The target is a DUF1090 domain-containing protein from Gammaproteobacteria, or possibly one domain of it. The site is mostly helical, taking in a hydrophobic N-terminal stretch, a polar middle region and the charged C-terminal helix. Every structure and binding outcome here is computed, not measured.

Target sequence: MKLRHSLLIFSSLLIPFTAVNADNLKGCAAKKQNIENQIQYAKQAGNTHRVQGLERALQKTNTYCNDESLNKDRLEKVSEKERKVQKRQQELNEAKSKNDSKKIEKKQKKLAEAKAELNEAKLELKR

The starting design, a three-helix minibinder of 63 residues: MSPEEKREMRILVVDFLVEADESGKGYSEQQLLAMFRQMLDEAGMSPDDKVEAIDIFFDVQGN

Modelled complex:
């Protein structure tokens, strides 16, 4: 059973004001903070193997992450996902023109997956 | 979770984050995690499945 997409879930939670000062990061700084948050969660869960991998990822991010290139890579990824959505739409249109019901269902699923990938890339761009 | 269930979970995470972004409330990652964990609890997910779902949440947020 899938989770509901209701806005009521947001209205049922109180928003703690205690986290207001911690959430102004963008780009590489936000990426570093996310890895640090994952380390904290993995430590609390006792997952030492995951902690080790995350610490290596943090070191690589500290050494190699650059805000200008990160933004360019994110913009390029959005463009790639937009082209993929367009391609999946064309494939669905072709299946519809041929009245191939099995292909129509398959192409509808592939289009939905491509749209989700595009939405994910757009979220990345705003961070 | 199965590979298909993980793909479906990733879509749900993205939809949740899009809805949160569209609200304009400016939630922190910690607030979003708390909200997401409550959704998983209300769905009655097993502890092992919740761990996997939270890993997916962080993967989406960290990319």
């Amino acid at each position: 059973m899938k989770l509901r997409h209701s806005l009521l879930i947001f209205s049922s939670l109180l928003i703690p004001f205690t986290a207001v000062n911690a959430d102004n990061l963008k780009g590489c700084a936000a990426k570093k903070q996310n890895i640090e948050n994952q380390i904290q969660y993995a430590k609390q869960a006792g997952n030492t193997h995951r902690v080790q991998g995350l610490e290596r990822a943090l070191q690589k991010t500290n050494t190699y992450c650059n805000d200008e290139s990160l933004n360019k890579d994110r913009l390029e990824k959005v463009s790639e996902k937009e082209r993929k959505v367009q391609k999946r739409q064309q494939e669905l249109n072709e299946a519809k023109s041929k009245n191939d019901s099995k292909k129509i269902e398959k192409k509808q699923k592939k289009l939905a997956e491509a749209k989700a990938e595009l939405n994910e890339a757009k979220l990345e761009l705003k961070r | 979770m199965s590979p298909e269930e993980k793909r479906e979970m990733r879509i749900l995470v993205v939809d949740f984050l899009v809805e949160a972004d569209e609200s304009g409330k400016g939630y922190s990652e910690q607030q979003l995690l708390a909200m997401f964990r409550q959704m998983l609890d209300e769905a009655g997910m097993s502890p092992d499945d919740k761990v996997e779902a939270i890993d997916i949440f962080f993967d989406v947020q960290g990319n």

All changes are in the binder. Each mutant is built on and compared with the working design, the best so far.

The first mutant is E8→F/R37→F/N63→L. E8 has no regular partner, R37 grazes target Y41, and terminal N63 rests on target E124 while its backbone hydrogen-bonds to target R74. Predicted affinity worsens. The model cannot place this mutant reliably, so there are no new contacts to interpret.

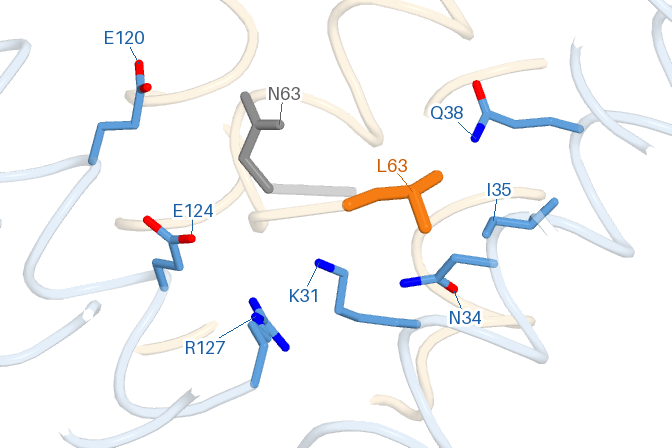
N63→L near target E120, E124 and R127, with the old side chain gray, the new one orange and target residues blue. The close-ups each come from a single predicted structure, whose polar contacts are dashed; some don't hold up in repeat predictions, and the text doesn't count them.

In F16→M/L17→I/G26→A, helix 1 residues F16 and L17 lie against target F10 and L123 respectively, while loop residue G26 has no consistent contact. The set is likely detrimental to binding. Its placement is uncertain; perhaps these hydrophobic contacts depend on side-chain shape.

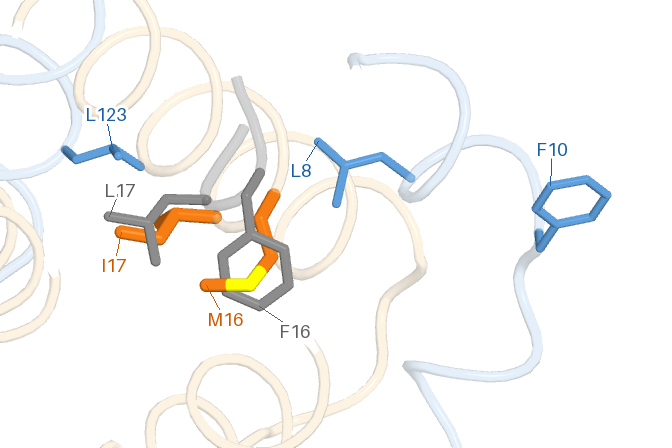
L17→I and F16→M with target L8, F10 and L123.

R10→V/E19→R/E29→P replaces a salt bridge to target E120, a contact with target F10 and hydrogen bonds to target N34 and N37, in that order. The model says the interface weakens. No dependable arrangement emerges, but valine cannot form a salt bridge, and proline has no polar side chain to offer.

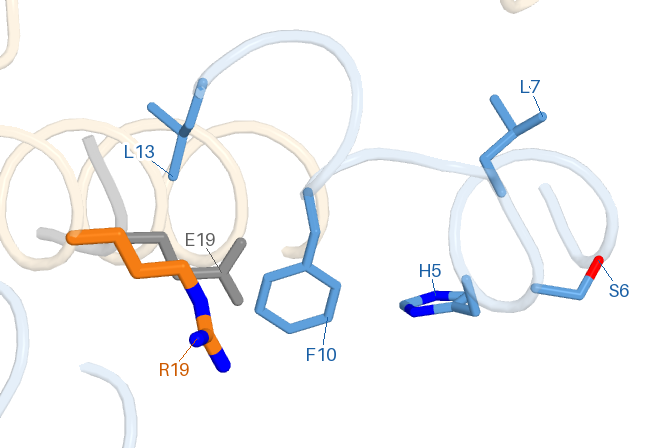
E19→R near target L7, F10 and L13.

Next is D15→E/G62→Q/N63→Q. D15 has no stable partner, G62 skims target K31, N34 and R127, and N63 meets target R74 and E124. Predicted binding is lower. With the complex poorly defined, the cause stays open.

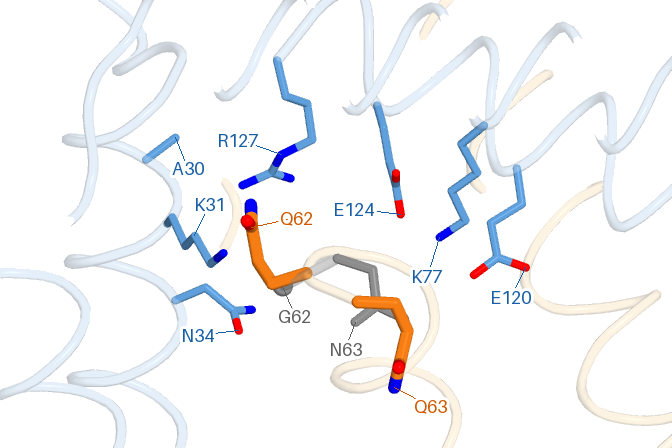
N63→Q and G62→Q near target K31, N34, E124 and R127.

In I11→M/V51→A/G62→S, I11 sits on target A116, V51 brushes target Y41, and G62 skims target K31, N34 and R127. Introducing these keeps predicted affinity about level. M11 still covers target A116, A51 drifts out of contact and S62 touches only lightly, suggesting that little is gained or lost. The starting design stays.

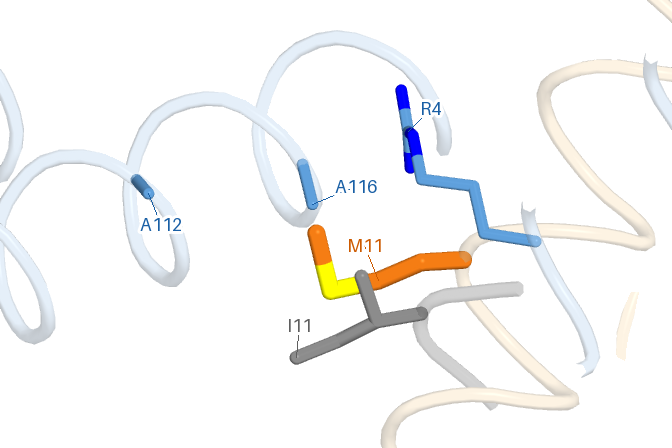
I11→M with target R4, A112 and A116.

I11→M/L33→A/D55→L/G62→S repeats two of those changes and also replaces L33, which has no regular target contact, and D55, which forms a salt bridge with target R50. Predicted affinity worsens, and the binding geometry is uncertain. Losing L33 might loosen the binder's own fold, though that change is not isolated.

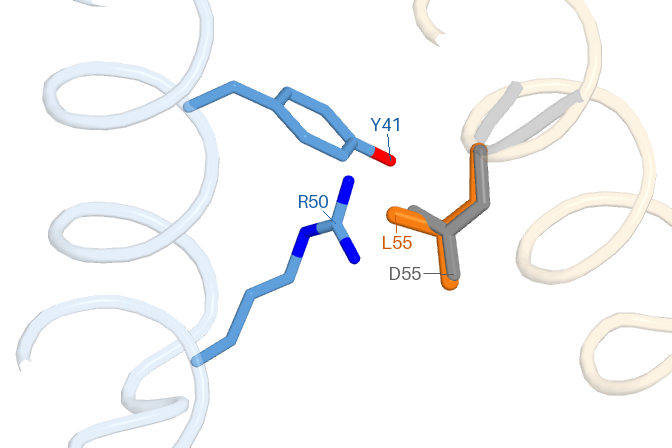
D55→L, overlaid on the earlier pose, with target Y41 and R50.

With S28→T/M39→I, loop residue S28 starts out grazing target D23, and helix 2 residue M39 has no consistent partner. The pair is likely beneficial for binding and becomes the working design. T28 lightly touches target N21 and D23, and I39 packs against target L7. Backbone hydrogen bonds also appear from binder F58 and G62 to target N34 and K31. Isoleucine plausibly suits the hydrophobic N-terminal stretch, but either change could be responsible.

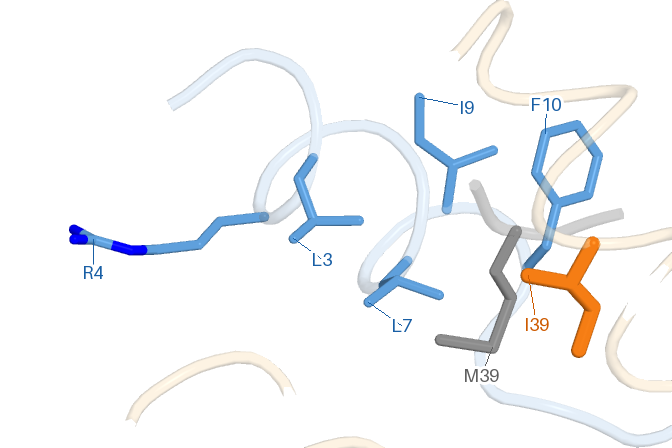
M39→I with target L3, L7 and F10.

Then comes L12→E/F16→I/Y27→I/F58→M. L12 lies on target L7, F16 currently has no regular partner, and Y27 lies on target F17. F58 covers target N37, Q38 and Y41, with its backbone bonded to target N34. The model says the interface weakens greatly, and offers no trustworthy complex. Removing three rings and putting a charge beside a leucine could each hurt.

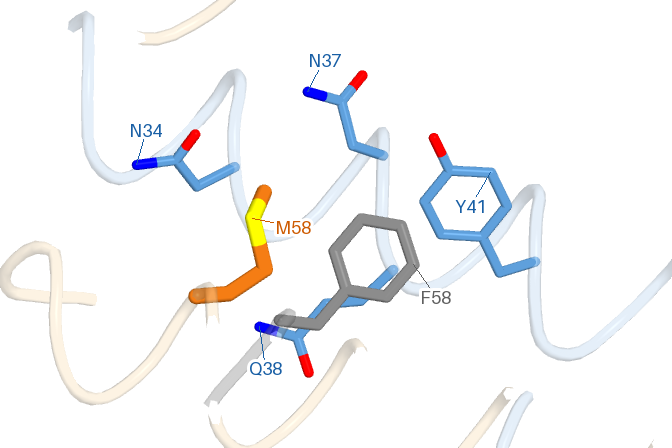
F58→M with target N34, N37, Q38 and Y41.

V51→E changes a single helix 3 residue that has no lasting target contact at this stage. Predicted binding is higher, so E51 is carried forward. It both hydrogen-bonds to and lies against target Y41. Glutamate probably supplies the reach and the acceptor that valine lacks, a good match for a tyrosine hydroxyl.

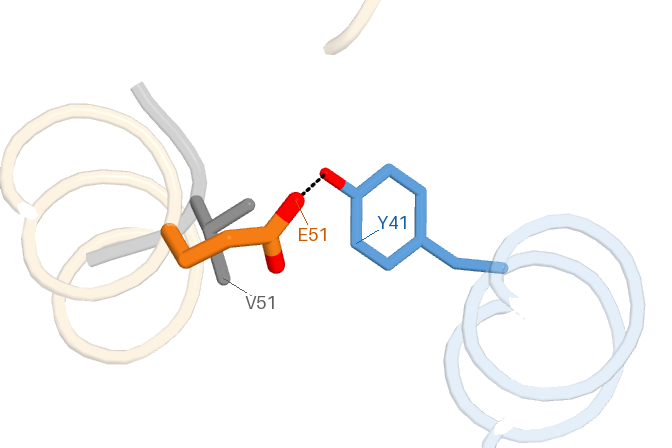
V51→E with target Y41.

In F16→V/F58→Q/N63→Q, F16 touches target F10, F58 spans target N34, N37, Q38 and Y41, and N63 meets target R74 and E124. Introducing these sharply lowers predicted affinity, with no reliable placement. This is another large loss involving both phenylalanines, which suggests that at least one ring matters.

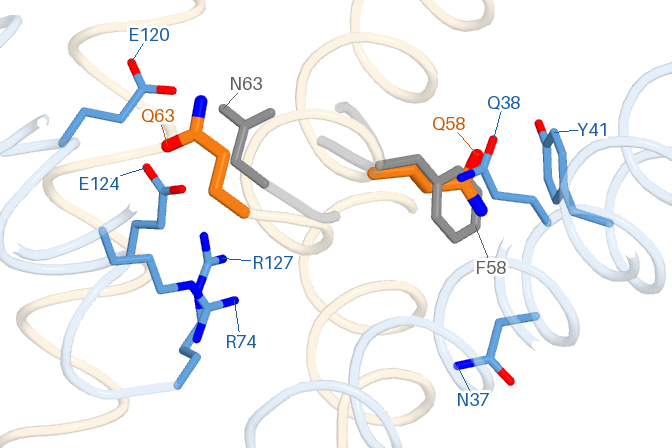
F58→Q and N63→Q, overlaid on the earlier pose, with target Q38, Y41, R74 and E124.

Next is M9→I/D15→E/R37→K/E51→Q. M9 rests on target L3, D15 grazes target N119, and R37 and E51 both contact target Y41. Predicted affinity worsens greatly. I9 and E15 have no regular partners, K37 stays on the tyrosine, and Q51 only brushes target Y41 and A45. The missing hydrogen bond at 51 may contribute, as may the lost bond from binder Q30 to target N37.

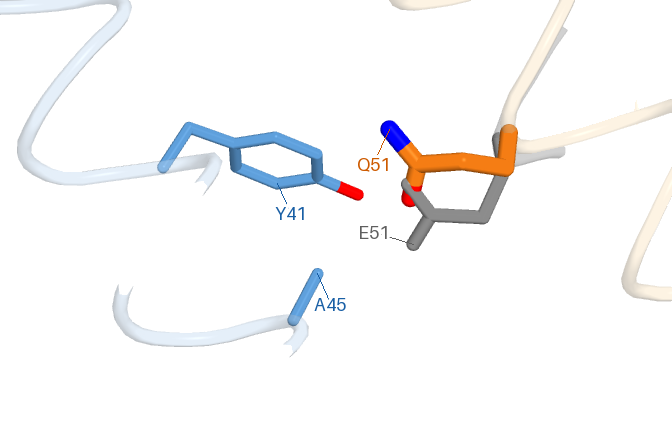
E51→Q with target Y41 and A45.

In A43→Q/D55→W/G62→F, A43 skims target L3 and S6, D55 pairs with target R50, and the G62 backbone bonds to target K31. These are likely very detrimental to binding. Q43 reaches target L7, W55 spreads across target Q38, Y41, A42, R50 and L54, and F62 meets target K31 and I35. However, the binder shifts and loses the backbone bonds at 58 and 62. The added bulk seems to displace it, so more contact need not mean a better fit.

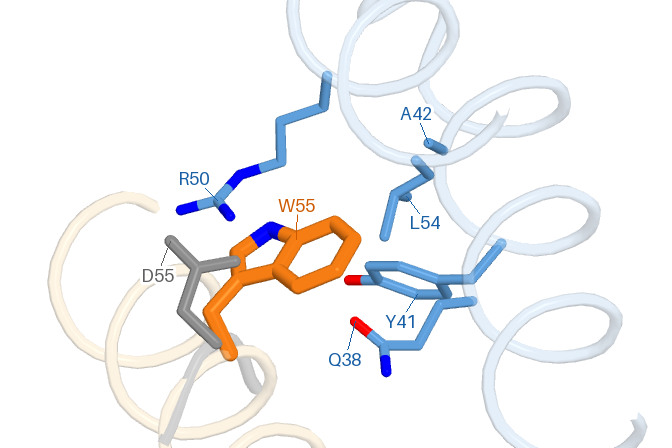
D55→W with target Q38, Y41, A42, R50 and L54.

Q31→W/D55→L/Q61→M replaces three polar residues. Q31 touches target F17 and bonds to the target T18 backbone, D55 pairs with target R50, and Q61 hydrogen-bonds to target R127. The model says the interface strengthens, and all three are kept. W31 lies on target N21, L55 grazes target R50, and M61 rests along target R127, while binder T28 settles against target N21 and A22. Closer packing may outweigh the lost polar bonds. Evidently D55→L is tolerable here, despite appearing in an earlier losing mutant.

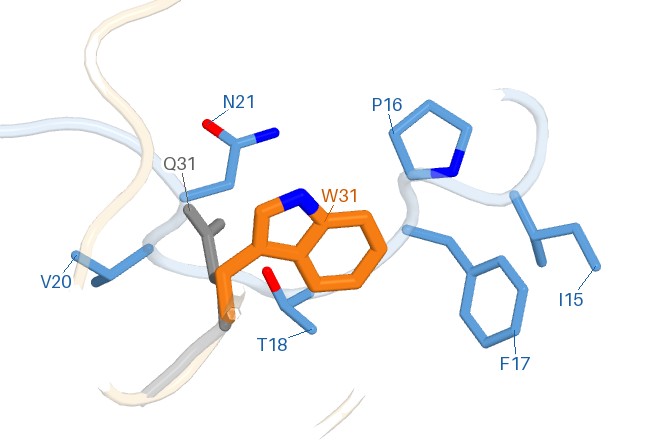
Q31→W with target F17, T18 and N21.

In I11→F/D15→E/D21→E/R37→Q, I11 sits on target A116, D15 grazes target N119, D21 forms a salt bridge with target K126, and R37 brushes target Y41. Predicted binding is higher, making this the working design. F11 covers target E113 as well as A116, E21 lies against target K126 without the salt bridge, E15 has no regular partner, and Q37 remains marginal. The ring's broader coverage, which methionine did not provide, is a plausible but untested explanation.

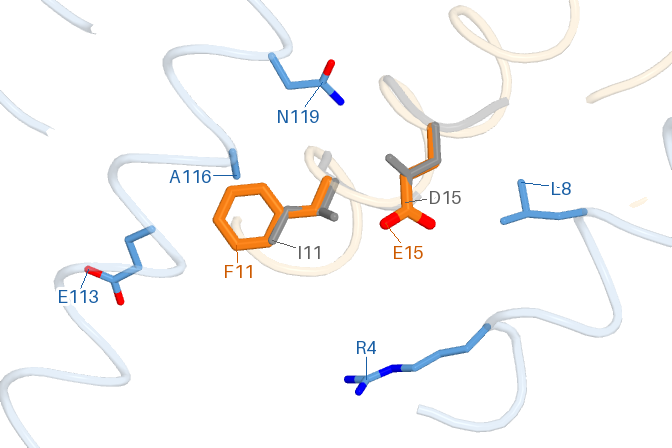
I11→F and D15→E with target E113, A116 and N119.

M9→I/E51→Q alters a light touch on target L3 and the hydrogen bond to target Y41. Introducing the pair lowers predicted affinity. I9 sits more firmly on the leucine, but Q51 hardly reaches the tyrosine, and binder R7 comes close to the like-charged target K109. Those costs may exceed the packing gain.

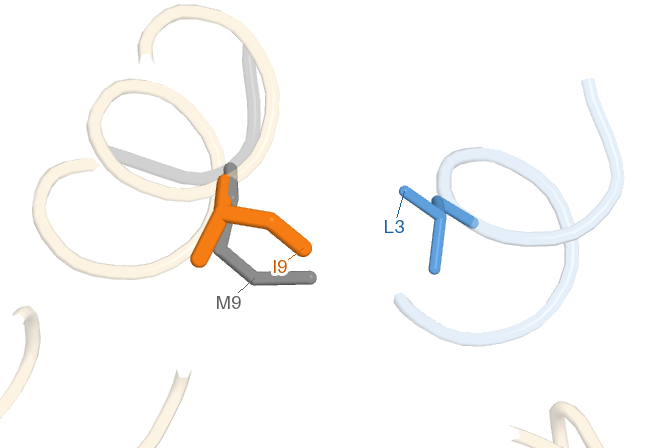
M9→I with target L3.

E51→Q alone tests the residue that bonds to and packs against target Y41. Predicted affinity worsens. Q51 again makes only glancing contact, and binder A43 and L55 lose their packing with target L3 and R50. Since glutamine is nearly the same size, the carboxylate, a stronger hydrogen-bond acceptor, is probably what counts.

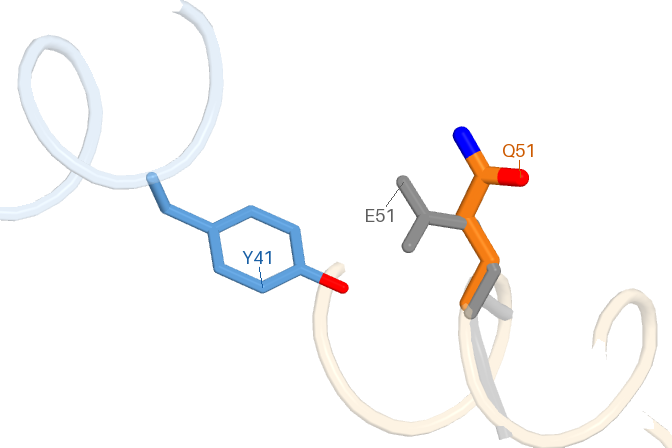
E51→Q with target Y41.

In E19→Q/I54→V, E19 now hydrogen-bonds to target S11 and I54 rests on target Y41. The pair is likely neutral for binding and is not adopted. Q19 gives up the bond and just skims target L8, while V54 keeps the tyrosine contact. Binder E29 regains a hydrogen bond to target N37, which may compensate.

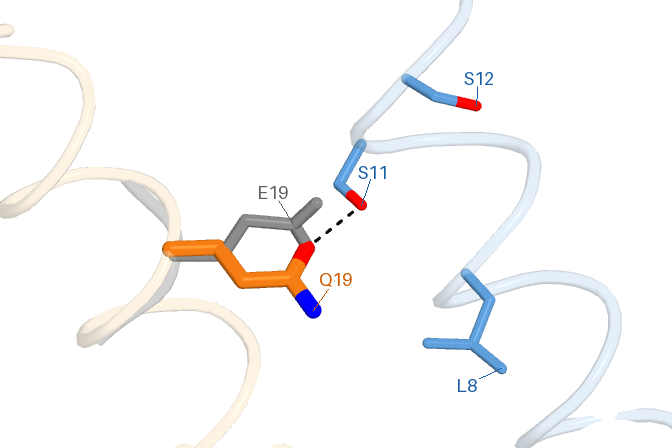
E19→Q with target L8, S11 and S12.

Q38→V/L55→F replaces binder residues lying against target F10 and R50 respectively. The model says the interface weakens greatly. V38 loses its contact, F55 stays on the arginine, and binder A43 leaves target L3. Valine may be too short or phenylalanine too bulky, but the contacts do not fully explain so large a drop.

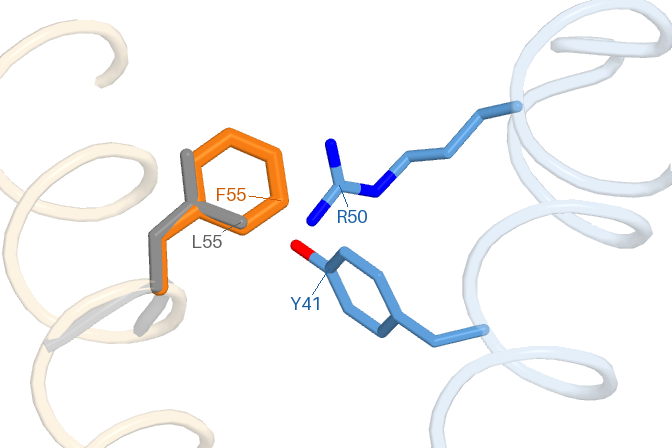
L55→F with target Y41 and R50.

In F11→L/L55→F/N63→Q, F11 covers target E113 and A116, and L55 rests on target R50. N63 now hydrogen-bonds to target E120 and E124, besides its backbone bond to target R74. Predicted binding is much lower. L11 retains only target A116, F55 spreads onto target Y41 and A42, and Q63 loses both bonds to the glutamates. Backbone bonds from binder G26 and T28 to target D23 and N21 also vanish. Any of these losses could outweigh the extra aromatic contact.

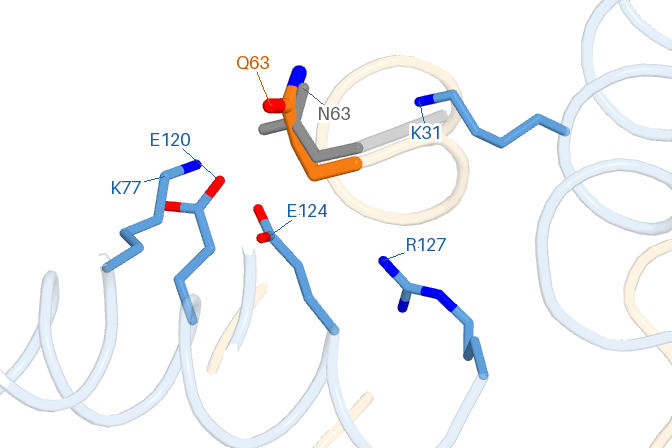
N63→Q with target E120, E124 and R127.

The best design overall therefore carries I11→F/D15→E/D21→E/S28→T/Q31→W/R37→Q/M39→I/V51→E/D55→L/Q61→M. It is predicted to bind far better than the start, with a confidently modelled interface.

Final sequence: MSPEEKREMRFLVVEFLVEAEESGKGYTEQWLLAMFQQILDEAGMSPDDKEEAILIFFDVMGN

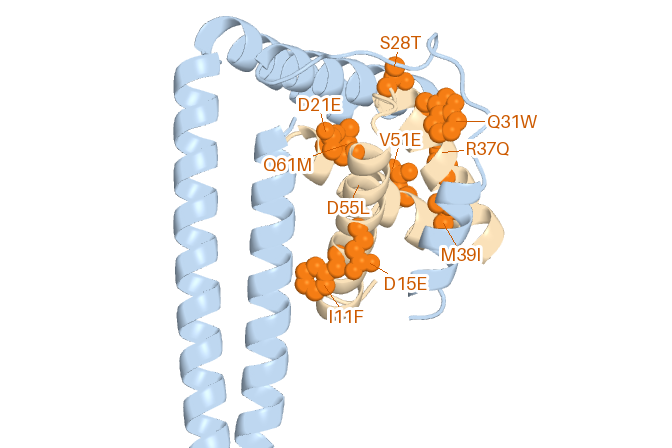
The whole final complex, with the target pale blue, the binder pale orange and side chains that differ from the start as orange spheres.

So what does this target want? The predictions most clearly favor glutamate at binder position 51, hydrogen-bonded to target Y41, the only preference established by single changes. Around it they favor F58 across target N37, Q38 and Y41, and a branched hydrophobic residue at 54.

On grouped evidence, the predictions also favor an aromatic at 11, R10 paired with target E120, and hydrophobic residues at 17 and 18 against target L123. The target's N-terminal region appears to suit I39 on its L7 and F10, and T28 and W31 by its N21. At the binder's tail, they favor a small residue at 62 and asparagine at 63, bonding to target E120 and E124.

The modelled results argue against glutamine at 51, aromatics at 55 (where leucine fits), and stripping the rings from 16 and 58 together. Every mutant that replaces N63 or enlarges 62 beyond serine also fares worse, although other changes always come along.